User: Let's go through a computed design series for an antibody Fv, starting from its sequences.
The target, a YmaF family protein from Desulfosporosinus: MRTGLTHVHSFSFVTSVNDQHSHTIAGQTSLGAAYGVSHVHCYKGTTSWNSGHVHYYSNITGPAIYLADGSHVHCHRGTTAMENNHSHSYCGTDYPSC
The starting antibody, heavy chain then light chain: VH: EVQLLESGGGLVQPGGSLRLSCAVSGITVSDYEMNWVRQAPGKGLEWIGIIYDPGTTSYATWAKGRFTISRDNSKNTVYLQMNSLRAEDTAVYYCARDGDDLFSMHTMELWGQGTLVTVSS VL: DIQMTQSPSSVSASVGDRVTITCQSSPSIRFNFLSWYQQKPGKAPKLLIYEASTLESGVPSRFSGSGSGTDFTLTISSLQPEDFATYYCGGYDTNTHKSTFGGGTKVEIK

Structure prediction before any mutation:
């Protein structure tokens, strides 16, 4: 049985520069899934269009990082799928949720 | 009801080319990630490649350069173009749709019946 | 491409037996990108388990999955006549965005 929270996180951050350009990764995560004493979220999507192409991405976040107000964020880290013989790394934080 | 139906298999000589079709009904193919998988007689499953929602593709290293996946949204169909065919390419070829749920993504939730390709003189 | 090493390659078992099949990835994969498939002769594979341990709809509760990182296990707690089939693990690599299958395990009647 999937154990998840009833919330999602919105995210928006920029990939690394590779092949002299970058892309924006923006979207919404899945509902939460239990991960040890914390939880994670799945996400996927397509980057912004730049330099004539987009990149696919999909992954799970890191565990919850709680803020002073009791809301929390997650880290998104990974590598996009290859397109035009290159890919981009990314490392960003989503927007808080409860 | 969602169905995947592969076609275009048959006998082909070594060095030849063949295009397989995966006709999709019950869903809009461009909303899903679609895989091609093959199985040589008496052997295991071998992943060939995938076409993602936005139309980008990834391939197994052995398939890249010889095999090309494409999609025609107007015909709701995914294709596998196979070039420079060899005897070891003899197999049943399946298309398979990934799950649409973020919890089931990258799992091959629905499979076609397969189409047989025989590469022989 | 990641390697998925599945063992055993075959197992001979009787109805009611507990059957355990393992799948080892190199390098590690995230648990939510590991799946298990059942294939009967002359048929397409059928998804049994996704996210390493979540049963697909309609799959009997005698099937269970576990594991994370590099080591994953499919267990059939009490083998039934309809369970004689070949089983495959499948994995997706979030770094390269490619899938790979294990070599398969044939479960045969003893």
């Amino acid at each position: 049985m999937r154990t998840g929270l009833t919330h999602v996180h919105s995210f928006s951050f920029v990939t690394s520069v590779n092949d002299q350009h970058s892309h924006t990764i923006a979207g919404q995560t899945s509902l939460g899934a239990a991960y040890g004493v914390s939880h994670v979220h799945c996400y996927k999507g397509t980057t912004s269009w730049n330099s004539g192409h987009v990149h696919y991405y999909s992954n799970i976040t890191g565990p919850a990082i709680y803020l002073a107000d009791g809301s929390h964020v997650h880290c998104h880290r990974g590598t996009t799928a290859m397109e035009n013989n290159h890919s981009h790394s990314y490392c960003g934080t989503d927007y808080p949720s409860c | 009801e969602v169905q995947l139906l592969e076609s275009g298999g048959g006998l082909v000589q070594p060095g030849g080319s063949l295009r397989l079709s995966c006709a999709v009904s019950g869903i809009t193919v461009s909303d899903y990630e679609m895989n091609w998988v093959r199985q040589a007689p008496g052997k295991g499953l071998e992943w060939i490649g995938i076409i993602y929602d936005p139309g980008t593709t990834s391939y197994a290293t052995w398939a890249k350069g010889r095999f090309t996946i494409s999609r025609d949204n107007s015909k709701n169909t995914v294709y596998l173009q196979m070039n420079s065919l060899r005897a070891e390419d003899t197999a049943v070829y399946y298309c398979a749709r990934d799950g649409d749920d973020l919890f089931s993504m990258h799992t091959m939730e629905l499979w076609g019946q397969g189409t047989l390709v025989t590469v022989s003189s | 491409d990641i390697q998925m090493t599945q063992s055993p390659s075959s197992v001979s078992a009787s109805v009611g037996d507990r059957v355990t099949i393992t799948c080892q990835s190199s390098p590690s994969i995230r648990f939510n990108f590991l799946s298990w498939y059942q294939q009967k002769p002359g048929k397409a594979p059928k998804l049994l388990i996704y996210e390493a341990s979540t049963l697909e709809s309609g799959v009997p509760s005698r099937f269970s999955g576990s594991g994370s990182g590099t080591d994953f296990t499919l267990t059939i707690s009490s083998l039934q006549p309809e369970d004689f089939a070949t089983y495959y693990c499948g994995g997706y690599d979030t770094n390269t965005h490619k899938s790979t299958f294990g070599g398969g395990t044939k479960v045969e009647i003893k």
What does the site on the target look like?

Reply: It is a patch of strands and loops with aromatic residues (Tyr35, Tyr56, Tyr57), aliphatic ones (Leu31, Val40, Ile60), small polar ones (Ser58, Thr79) and a few positive charges, notably Lys44 and Arg77. Every structure and every binding outcome we discuss is a computer prediction, not a measurement. The starting antibody has no reliably modelled pose, so its contacts can't be read. Residue numbers simply count along each chain.

User: The first candidate is heavy-chain Y52I, in CDR-H2. What does swapping an aromatic ring for an aliphatic side chain do?

Reply: It is predicted to be harmful, so the start remains the current lead. Isoleucine loses tyrosine's ring and hydroxyl, which may matter beside a tyrosine-rich surface. Neither version has a dependable pose, though, so no contact can confirm that.

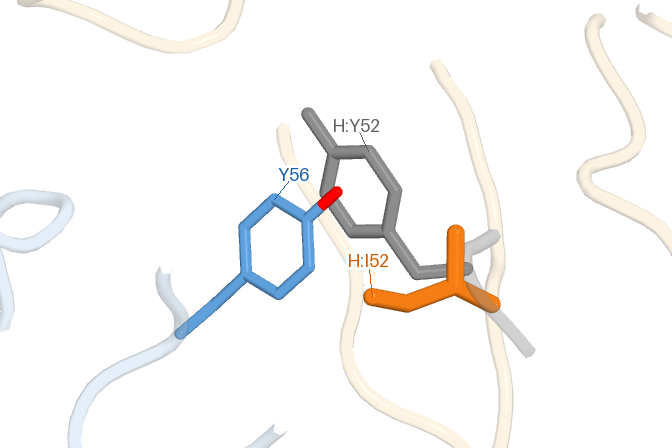
Heavy-chain Y52I near target Tyr56, with the old side chain in gray, the new one in orange, the target in blue, and the old binder laid onto the new pose. Dashes in these pictures mark polar contacts in a single prediction; some don't hold up in repeat predictions, and the text doesn't count them.

User: Next is light-chain F33Y in CDR-L1, which adds a hydroxyl to the ring. How does it fare?

Reply: It ranks lower than the current lead and is dropped. The hydroxyl makes the side chain more polar, which could be costly if position 33 faces something greasy. The model is still too uncertain here to show what either residue touches.

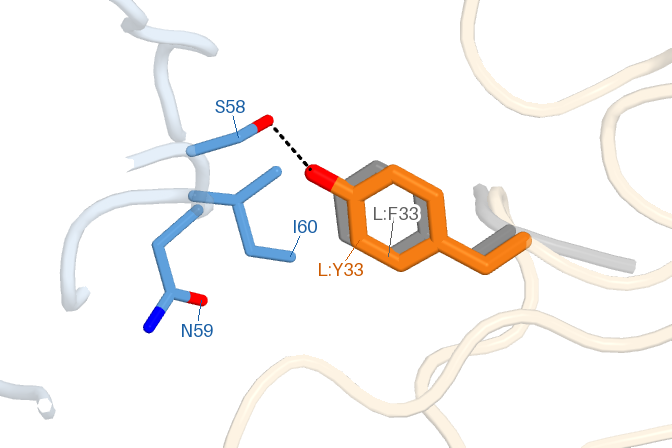
Light-chain F33Y, with target residues Ser58, Asn59 and Ile60.

User: Now two light-chain replacements together: R30N in CDR-L1 and T94Y in CDR-L3. One removes a positive charge and the other adds a ring. What is the result?

Reply: The pair is a poorer predicted binder, and the start stays in the lead. With no trustworthy pose before or after, the contacts don't explain the drop, and nothing separates the effect of Asn30 from that of Tyr94.

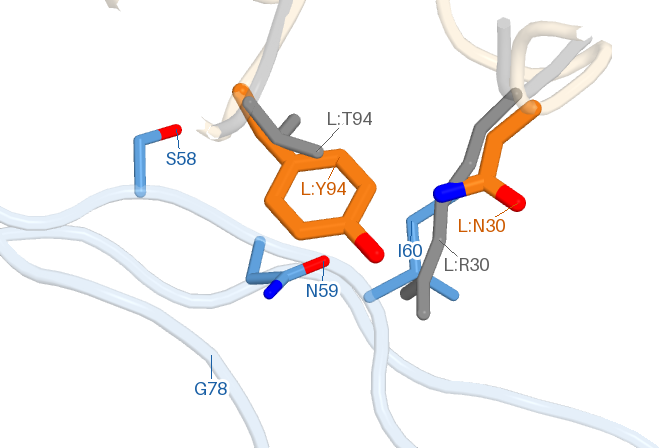
Light-chain R30N/T94Y, with target residues Ser58, Asn59, Ile60 and Gly78.

User: Another light-chain pair, N95E/H97Y, both in CDR-L3. What happens?

Reply: Predicted affinity rises, and both replacements carry forward into a new current lead. The interface can now be read. Tyr97 lies against Tyr56, Tyr57, Thr79, Thr80 and Ala81, and hydrogen-bonds to the backbone of Ser58 and Thr79. Glu95 hydrogen-bonds to Thr79. Tyrosine probably suits this spot because it offers both a broad ring and a polar hydroxyl, though the gain belongs to the pair.

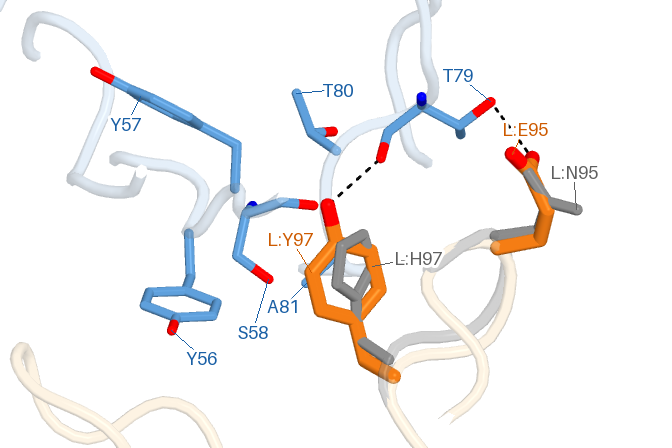
Light-chain N95E/H97Y, with target residues Tyr56, Tyr57, Ser58, Thr79, Thr80 and Ala81.

User: On that lead, a triple: heavy-chain P54T (CDR-H2) and F103Y (CDR-H3), with light-chain Y97T. How does it compare?

Reply: It ranks far lower and is discarded. In the lead, heavy-chain Pro54 rests on target Thr46 and Val54, heavy-chain Phe103 on Arg2, Ser30 and Leu31, and light-chain Tyr97 on the contacts just described. With all three changed, the pose is no longer reliable. Losing the Tyr97 ring is a plausible cause, but three edits together can't settle it.

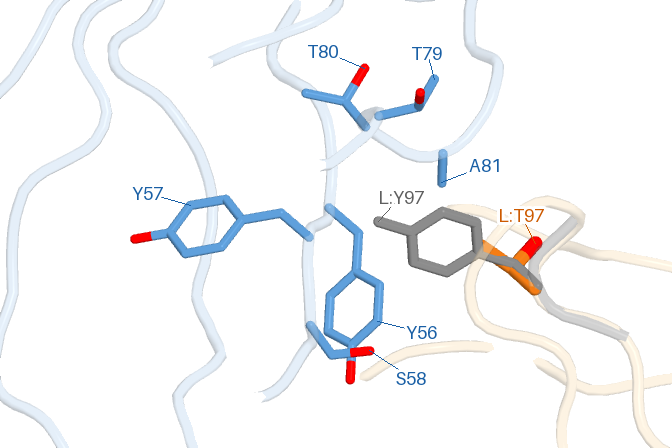
Light-chain Y97T laid onto the earlier design's pose, with target residues Tyr56, Tyr57, Ser58, Thr79, Thr80 and Ala81.

User: Then heavy-chain E33D in CDR-H1, which keeps the negative charge on a shorter side chain. Does that matter?

Reply: It is predicted to be helpful, and Asp33 joins the current lead. The contacts don't obviously say why: Glu33 had a salt bridge with Lys44 and a hydrogen bond to Tyr56, while Asp33 only grazes Tyr56. Heavy-chain Pro54 does now pack against Tyr56, so the shorter side chain may let the neighboring loop sit closer.

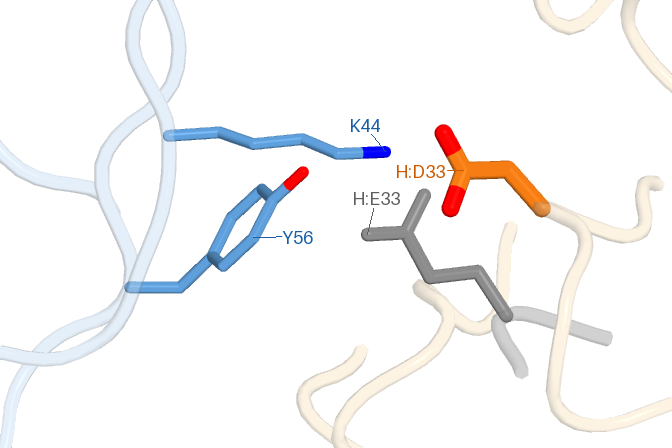
Heavy-chain E33D, with target residues Lys44 and Tyr56.

User: What about heavy-chain H106F, in CDR-H3, on this lead?

Reply: Predicted affinity falls sharply, and His106 stays. That isn't what the contacts suggest: His106 made only slight contact with Ser58, whereas Phe106 packs on it, and light-chain Phe31 gains Tyr35. The extra contact leaves the drop unexplained.

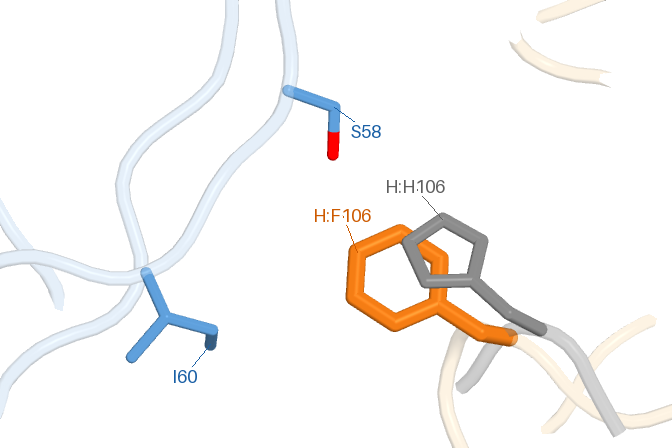
Heavy-chain H106F, with target residues Ser58 and Ile60.

User: Back to light-chain position 33, this time with F33L. Is an aliphatic side chain any different there?

Reply: It is a better predicted binder, and Leu33 is kept in the new lead. Both phenylalanine and leucine pack on Ile60, so the direct contact hardly changes, but light-chain Phe31 now also reaches Tyr35. Leucine stays greasy while being less bulky than phenylalanine, which may suit the space beside Ile60.

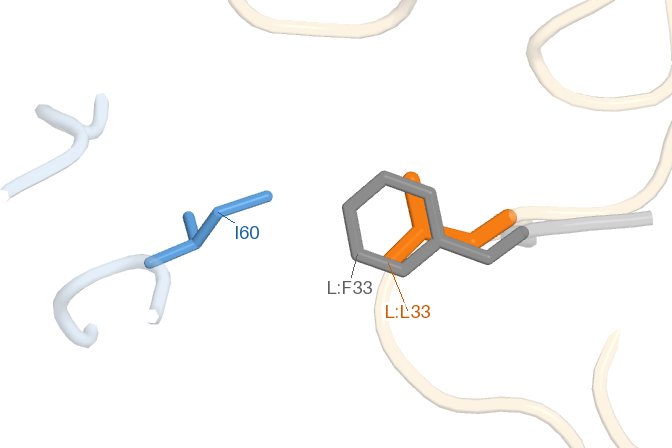
Light-chain F33L, with target residue Ile60.

User: The next candidate pairs heavy-chain P54I with light-chain Y97L. What do two aliphatic replacements do?

Reply: Together they are predicted to be very harmful, and the lead is unchanged. Pro54 had packed on Thr46 and Tyr56, and Tyr97 had its wide contact plus its backbone hydrogen bonds. No dependable pose survives. Leucine can't make the side-chain hydrogen bonds that tyrosine made, but this pair alone doesn't show which edit does the damage.

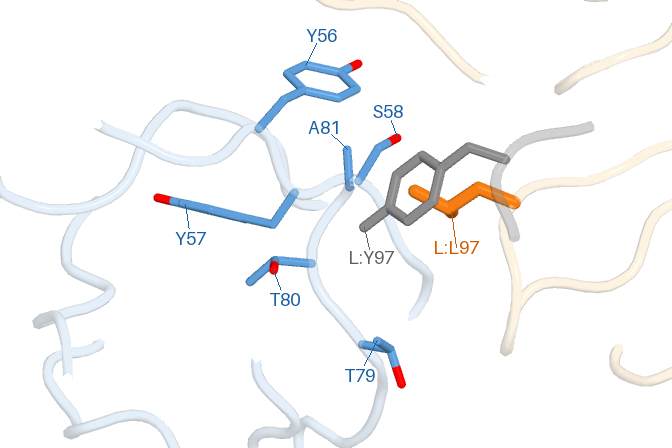
Light-chain Y97L, with target residues Tyr56, Tyr57, Ser58, Thr79, Thr80 and Ala81.

User: Now light-chain F31T in CDR-L1, a single replacement of a ring with a small polar side chain?

Reply: It ranks lower, so Phe31 stays. Phe31 packed on Tyr35, Ile60 and Thr61, while Thr31 holds no lasting contact. Heavy-chain Leu102 and Phe103 also let go of Ile60, and Phe103 of Tyr35. New hydrogen bonds, from heavy-chain His106 to Ser58 and from light-chain Arg30 to the backbone of Thr61, don't appear to make up for the lost greasy contact.

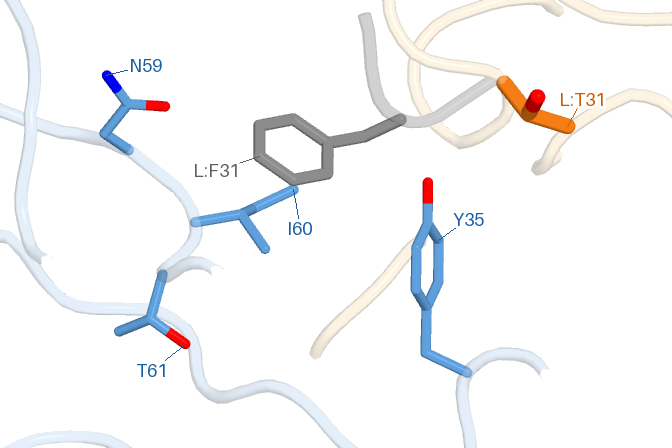
Light-chain F31T, with target residues Tyr35, Asn59, Ile60 and Thr61.

User: And next door, light-chain N32Y?

Reply: This one is also a poorer predicted binder and isn't adopted. Asn32 only brushed Tyr35, and Tyr32 has no steady target contact at all. The changes are around it: light-chain Phe31 and heavy-chain Leu102 lose Ile60, and heavy-chain Phe103 trades Tyr35 for Ala33. A bulkier residue here may disturb its neighbors.

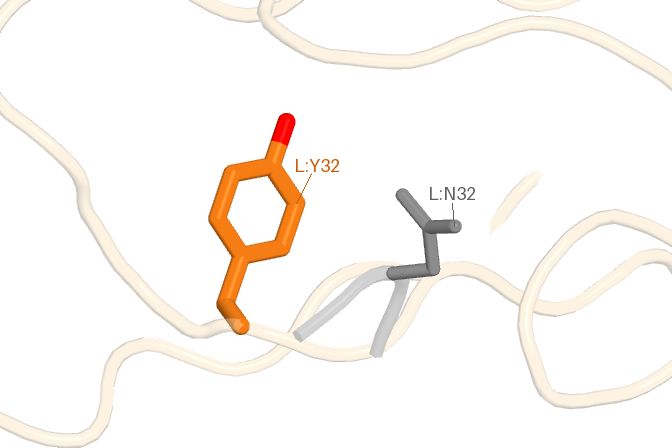
Light-chain N32Y with the old binder laid onto the new pose; no target residue is close enough to be drawn.

User: Heavy-chain H106F comes round again, now that the lead has Leu33 in the light chain. What is the verdict?

Reply: It is predicted to be harmless: predicted affinity is about level, and the lead keeps His106. Phe106 now packs on Ile60, where His106 just touched Ser58. The same replacement scored very differently before Leu33 was in place, so its effect seems to depend on its surroundings.

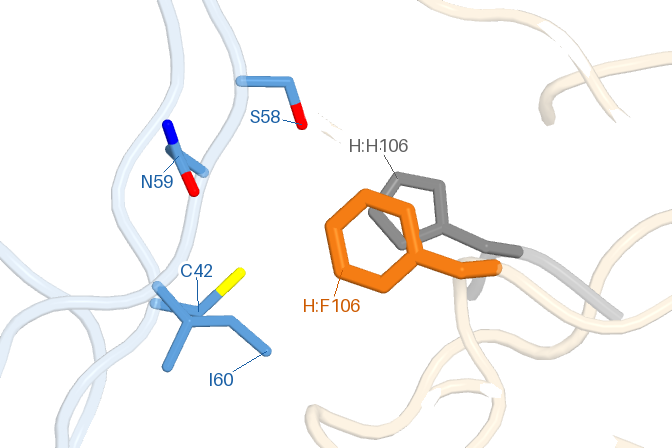
Heavy-chain H106F, with target residues Cys42, Ser58, Asn59 and Ile60.

User: A triple follows: heavy-chain D33M with light-chain R30E/L33H. How does it do?

Reply: Predicted affinity falls a long way, and none of the three is kept. Asp33 had lightly touched Tyr56, Arg30 had lightly touched Asn59 and Arg77, and Leu33 had packed on Ile60. The new pose is unreliable. Trading leucine for the more polar histidine beside Ile60 could well hurt, but the blame can't be divided.

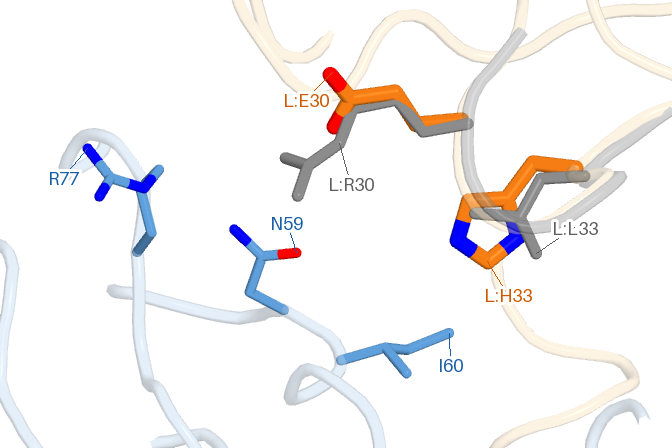
Light-chain R30E/L33H laid onto the earlier design's pose, with target residues Asn59, Ile60 and Arg77.

User: Another triple: heavy-chain D98N/H106F, both in CDR-H3, with light-chain T54Q in CDR-L2?

Reply: It ranks higher, and all three replacements enter the current lead. Phe106 packs on Asn59 and Ile60, and heavy-chain Leu102 gains Ala33, while light-chain Phe31 gives up Tyr35. Positions 98 and 54 have no steady target contact before or after. Since H106F alone was neutral on the previous lead, the gain may need the combination, but which partner matters is unknown.

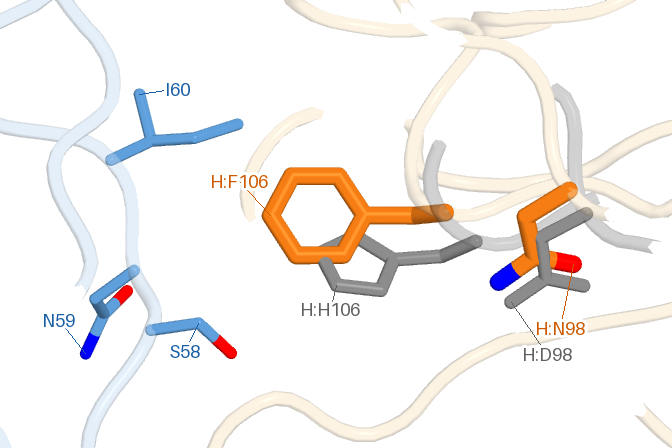
Heavy-chain D98N/H106F, with target residues Ser58, Asn59 and Ile60.

User: Light-chain Y97L now appears by itself. What does it do?

Reply: It is predicted to be strongly harmful, and Tyr97 remains. This time the edit stands alone, so the loss is its own. Leu97 packs only on Ala81; the contacts with Tyr56, Tyr57, Ser58, Thr79 and Thr80 go, as do the hydrogen bonds to the backbone of Ser58 and Thr79. Leucine is greasy, but has neither ring nor hydroxyl.

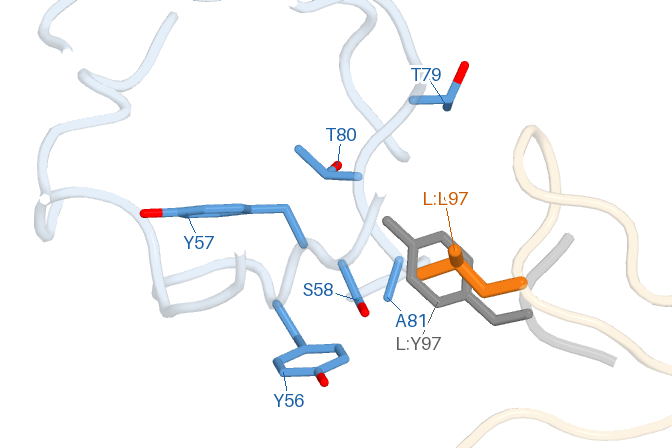
Light-chain Y97L, with target residues Tyr56, Tyr57, Ser58, Thr79, Thr80 and Ala81.

User: Next, heavy-chain N98D/M108L with light-chain E95N?

Reply: The triple is a far poorer predicted binder, and the lead stands. Glu95's hydrogen bond to Thr79 gives way to a faint touch on Gly78 and Thr79. Heavy-chain Leu102 loses Val40, and Phe106 loses Asn59. Heavy-chain positions 98 and 108 don't steadily touch the target in either version. Losing the Glu95 bond may contribute, but the edits can't be separated.

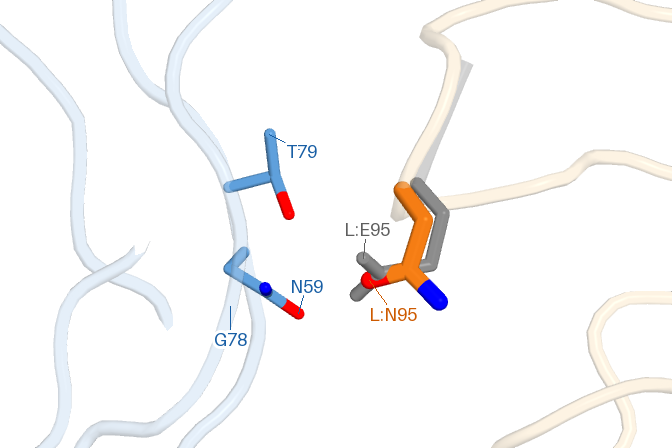
Light-chain E95N, with target residues Asn59, Gly78 and Thr79.

User: What of the light-chain pair F31Y/L33V?

Reply: It ranks lower and is set aside. Tyr31 packs on Ile60 and Thr61 and hydrogen-bonds to the backbone of Ile60, but Val33 merely skims Ile60, where Leu33 had packed. Elsewhere, heavy-chain Leu102 loses Val40 and His41, and Phe103 loses Tyr35. Valine's smaller size may leave Ile60 less well covered, though the two edits aren't isolated.

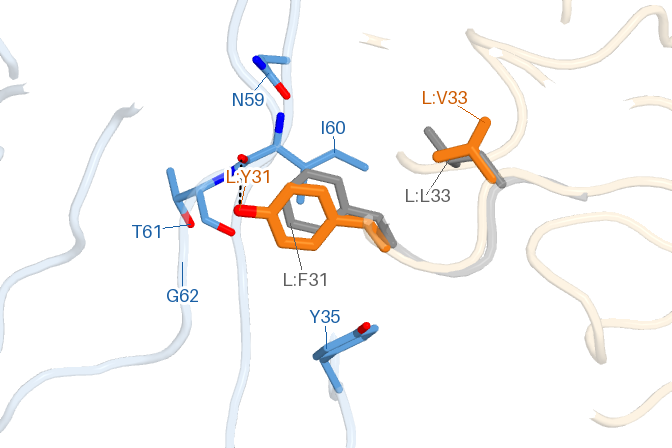
Light-chain F31Y/L33V, with target residues Tyr35, Asn59, Ile60, Thr61 and Gly62.

User: And heavy-chain F103L with light-chain F31I, two rings exchanged for aliphatic side chains?

Reply: Predicted affinity falls, and both phenylalanines stay. Phe103 had packed on Tyr35, Val40 and Ile60; Leu103 packs on Ala33 instead. Ile31 shifts from Ile60 to Tyr35. New hydrogen bonds from light-chain Arg30 to Asn59 and to the backbone of Ile60 don't prevent the decline. Losing aromatic surface is a likely factor, shared between the two.

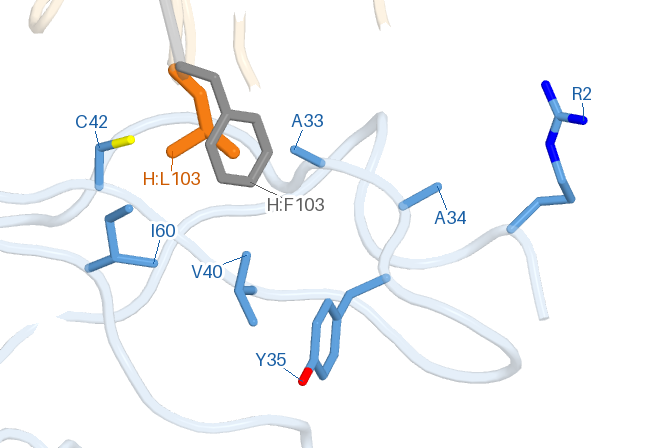
Heavy-chain F103L, with target residues Arg2, Ala33, Ala34, Tyr35, Val40, Cys42 and Ile60.

User: So which design comes out on top, and what does it carry?

Reply: The best is the lead formed by heavy-chain D98N/H106F with light-chain T54Q, on top of heavy-chain E33D and light-chain F33L/N95E/H97Y. It ranks far higher than the start, and its modelled interface is confident.
The final antibody, heavy chain then light chain: VH: EVQLLESGGGLVQPGGSLRLSCAVSGITVSDYDMNWVRQAPGKGLEWIGIIYDPGTTSYATWAKGRFTISRDNSKNTVYLQMNSLRAEDTAVYYCARNGDDLFSMFTMELWGQGTLVTVSS VL: DIQMTQSPSSVSASVGDRVTITCQSSPSIRFNLLSWYQQKPGKAPKLLIYEASQLESGVPSRFSGSGSGTDFTLTISSLQPEDFATYYCGGYDTETYKSTFGGGTKVEIK

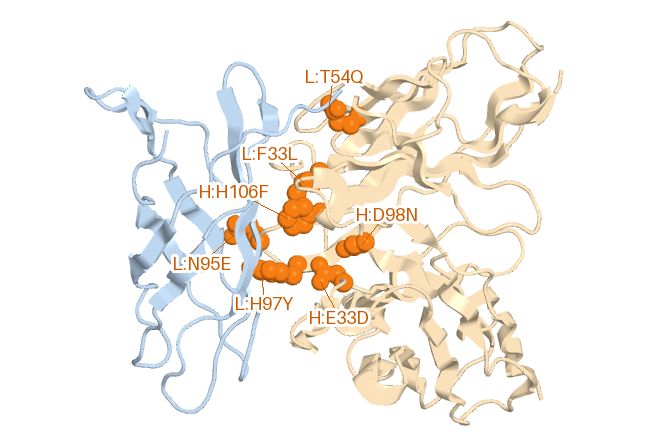
The whole final complex, with the target in pale blue, the binder in pale orange, and the side chains that differ from the start as orange spheres.

User: What, then, does this target want from a binder?

Reply: The predictions favor a tyrosine at light-chain 97 above all: it covers Tyr56, Tyr57 and Thr79 to Ala81 while hydrogen-bonding to the backbone, and leucine alone there is very costly. Beside it, glutamate at 95 looks useful for Thr79, though it was only tested in company.

Around Ile60, they favor greasy side chains of the right size: leucine at light-chain 33 rather than phenylalanine, and phenylalanine at light-chain 31 rather than threonine. Heavy-chain Leu102 and Phe103 extend that surface over Val40 and Tyr35; replacements at 103 fared worse, but always alongside other edits. Phenylalanine at heavy-chain 106 pays off only in the right context.

Near Lys44 and Tyr56, heavy-chain Asp53 forms a salt bridge with Lys44, Tyr52 and Pro54 pack on Tyr56, and aspartate at 33 is preferred to glutamate. Best avoided are small or polar side chains facing Ile60, a bulky tyrosine at light-chain 32, and anything at light-chain 97 that gives up both the ring and the hydroxyl.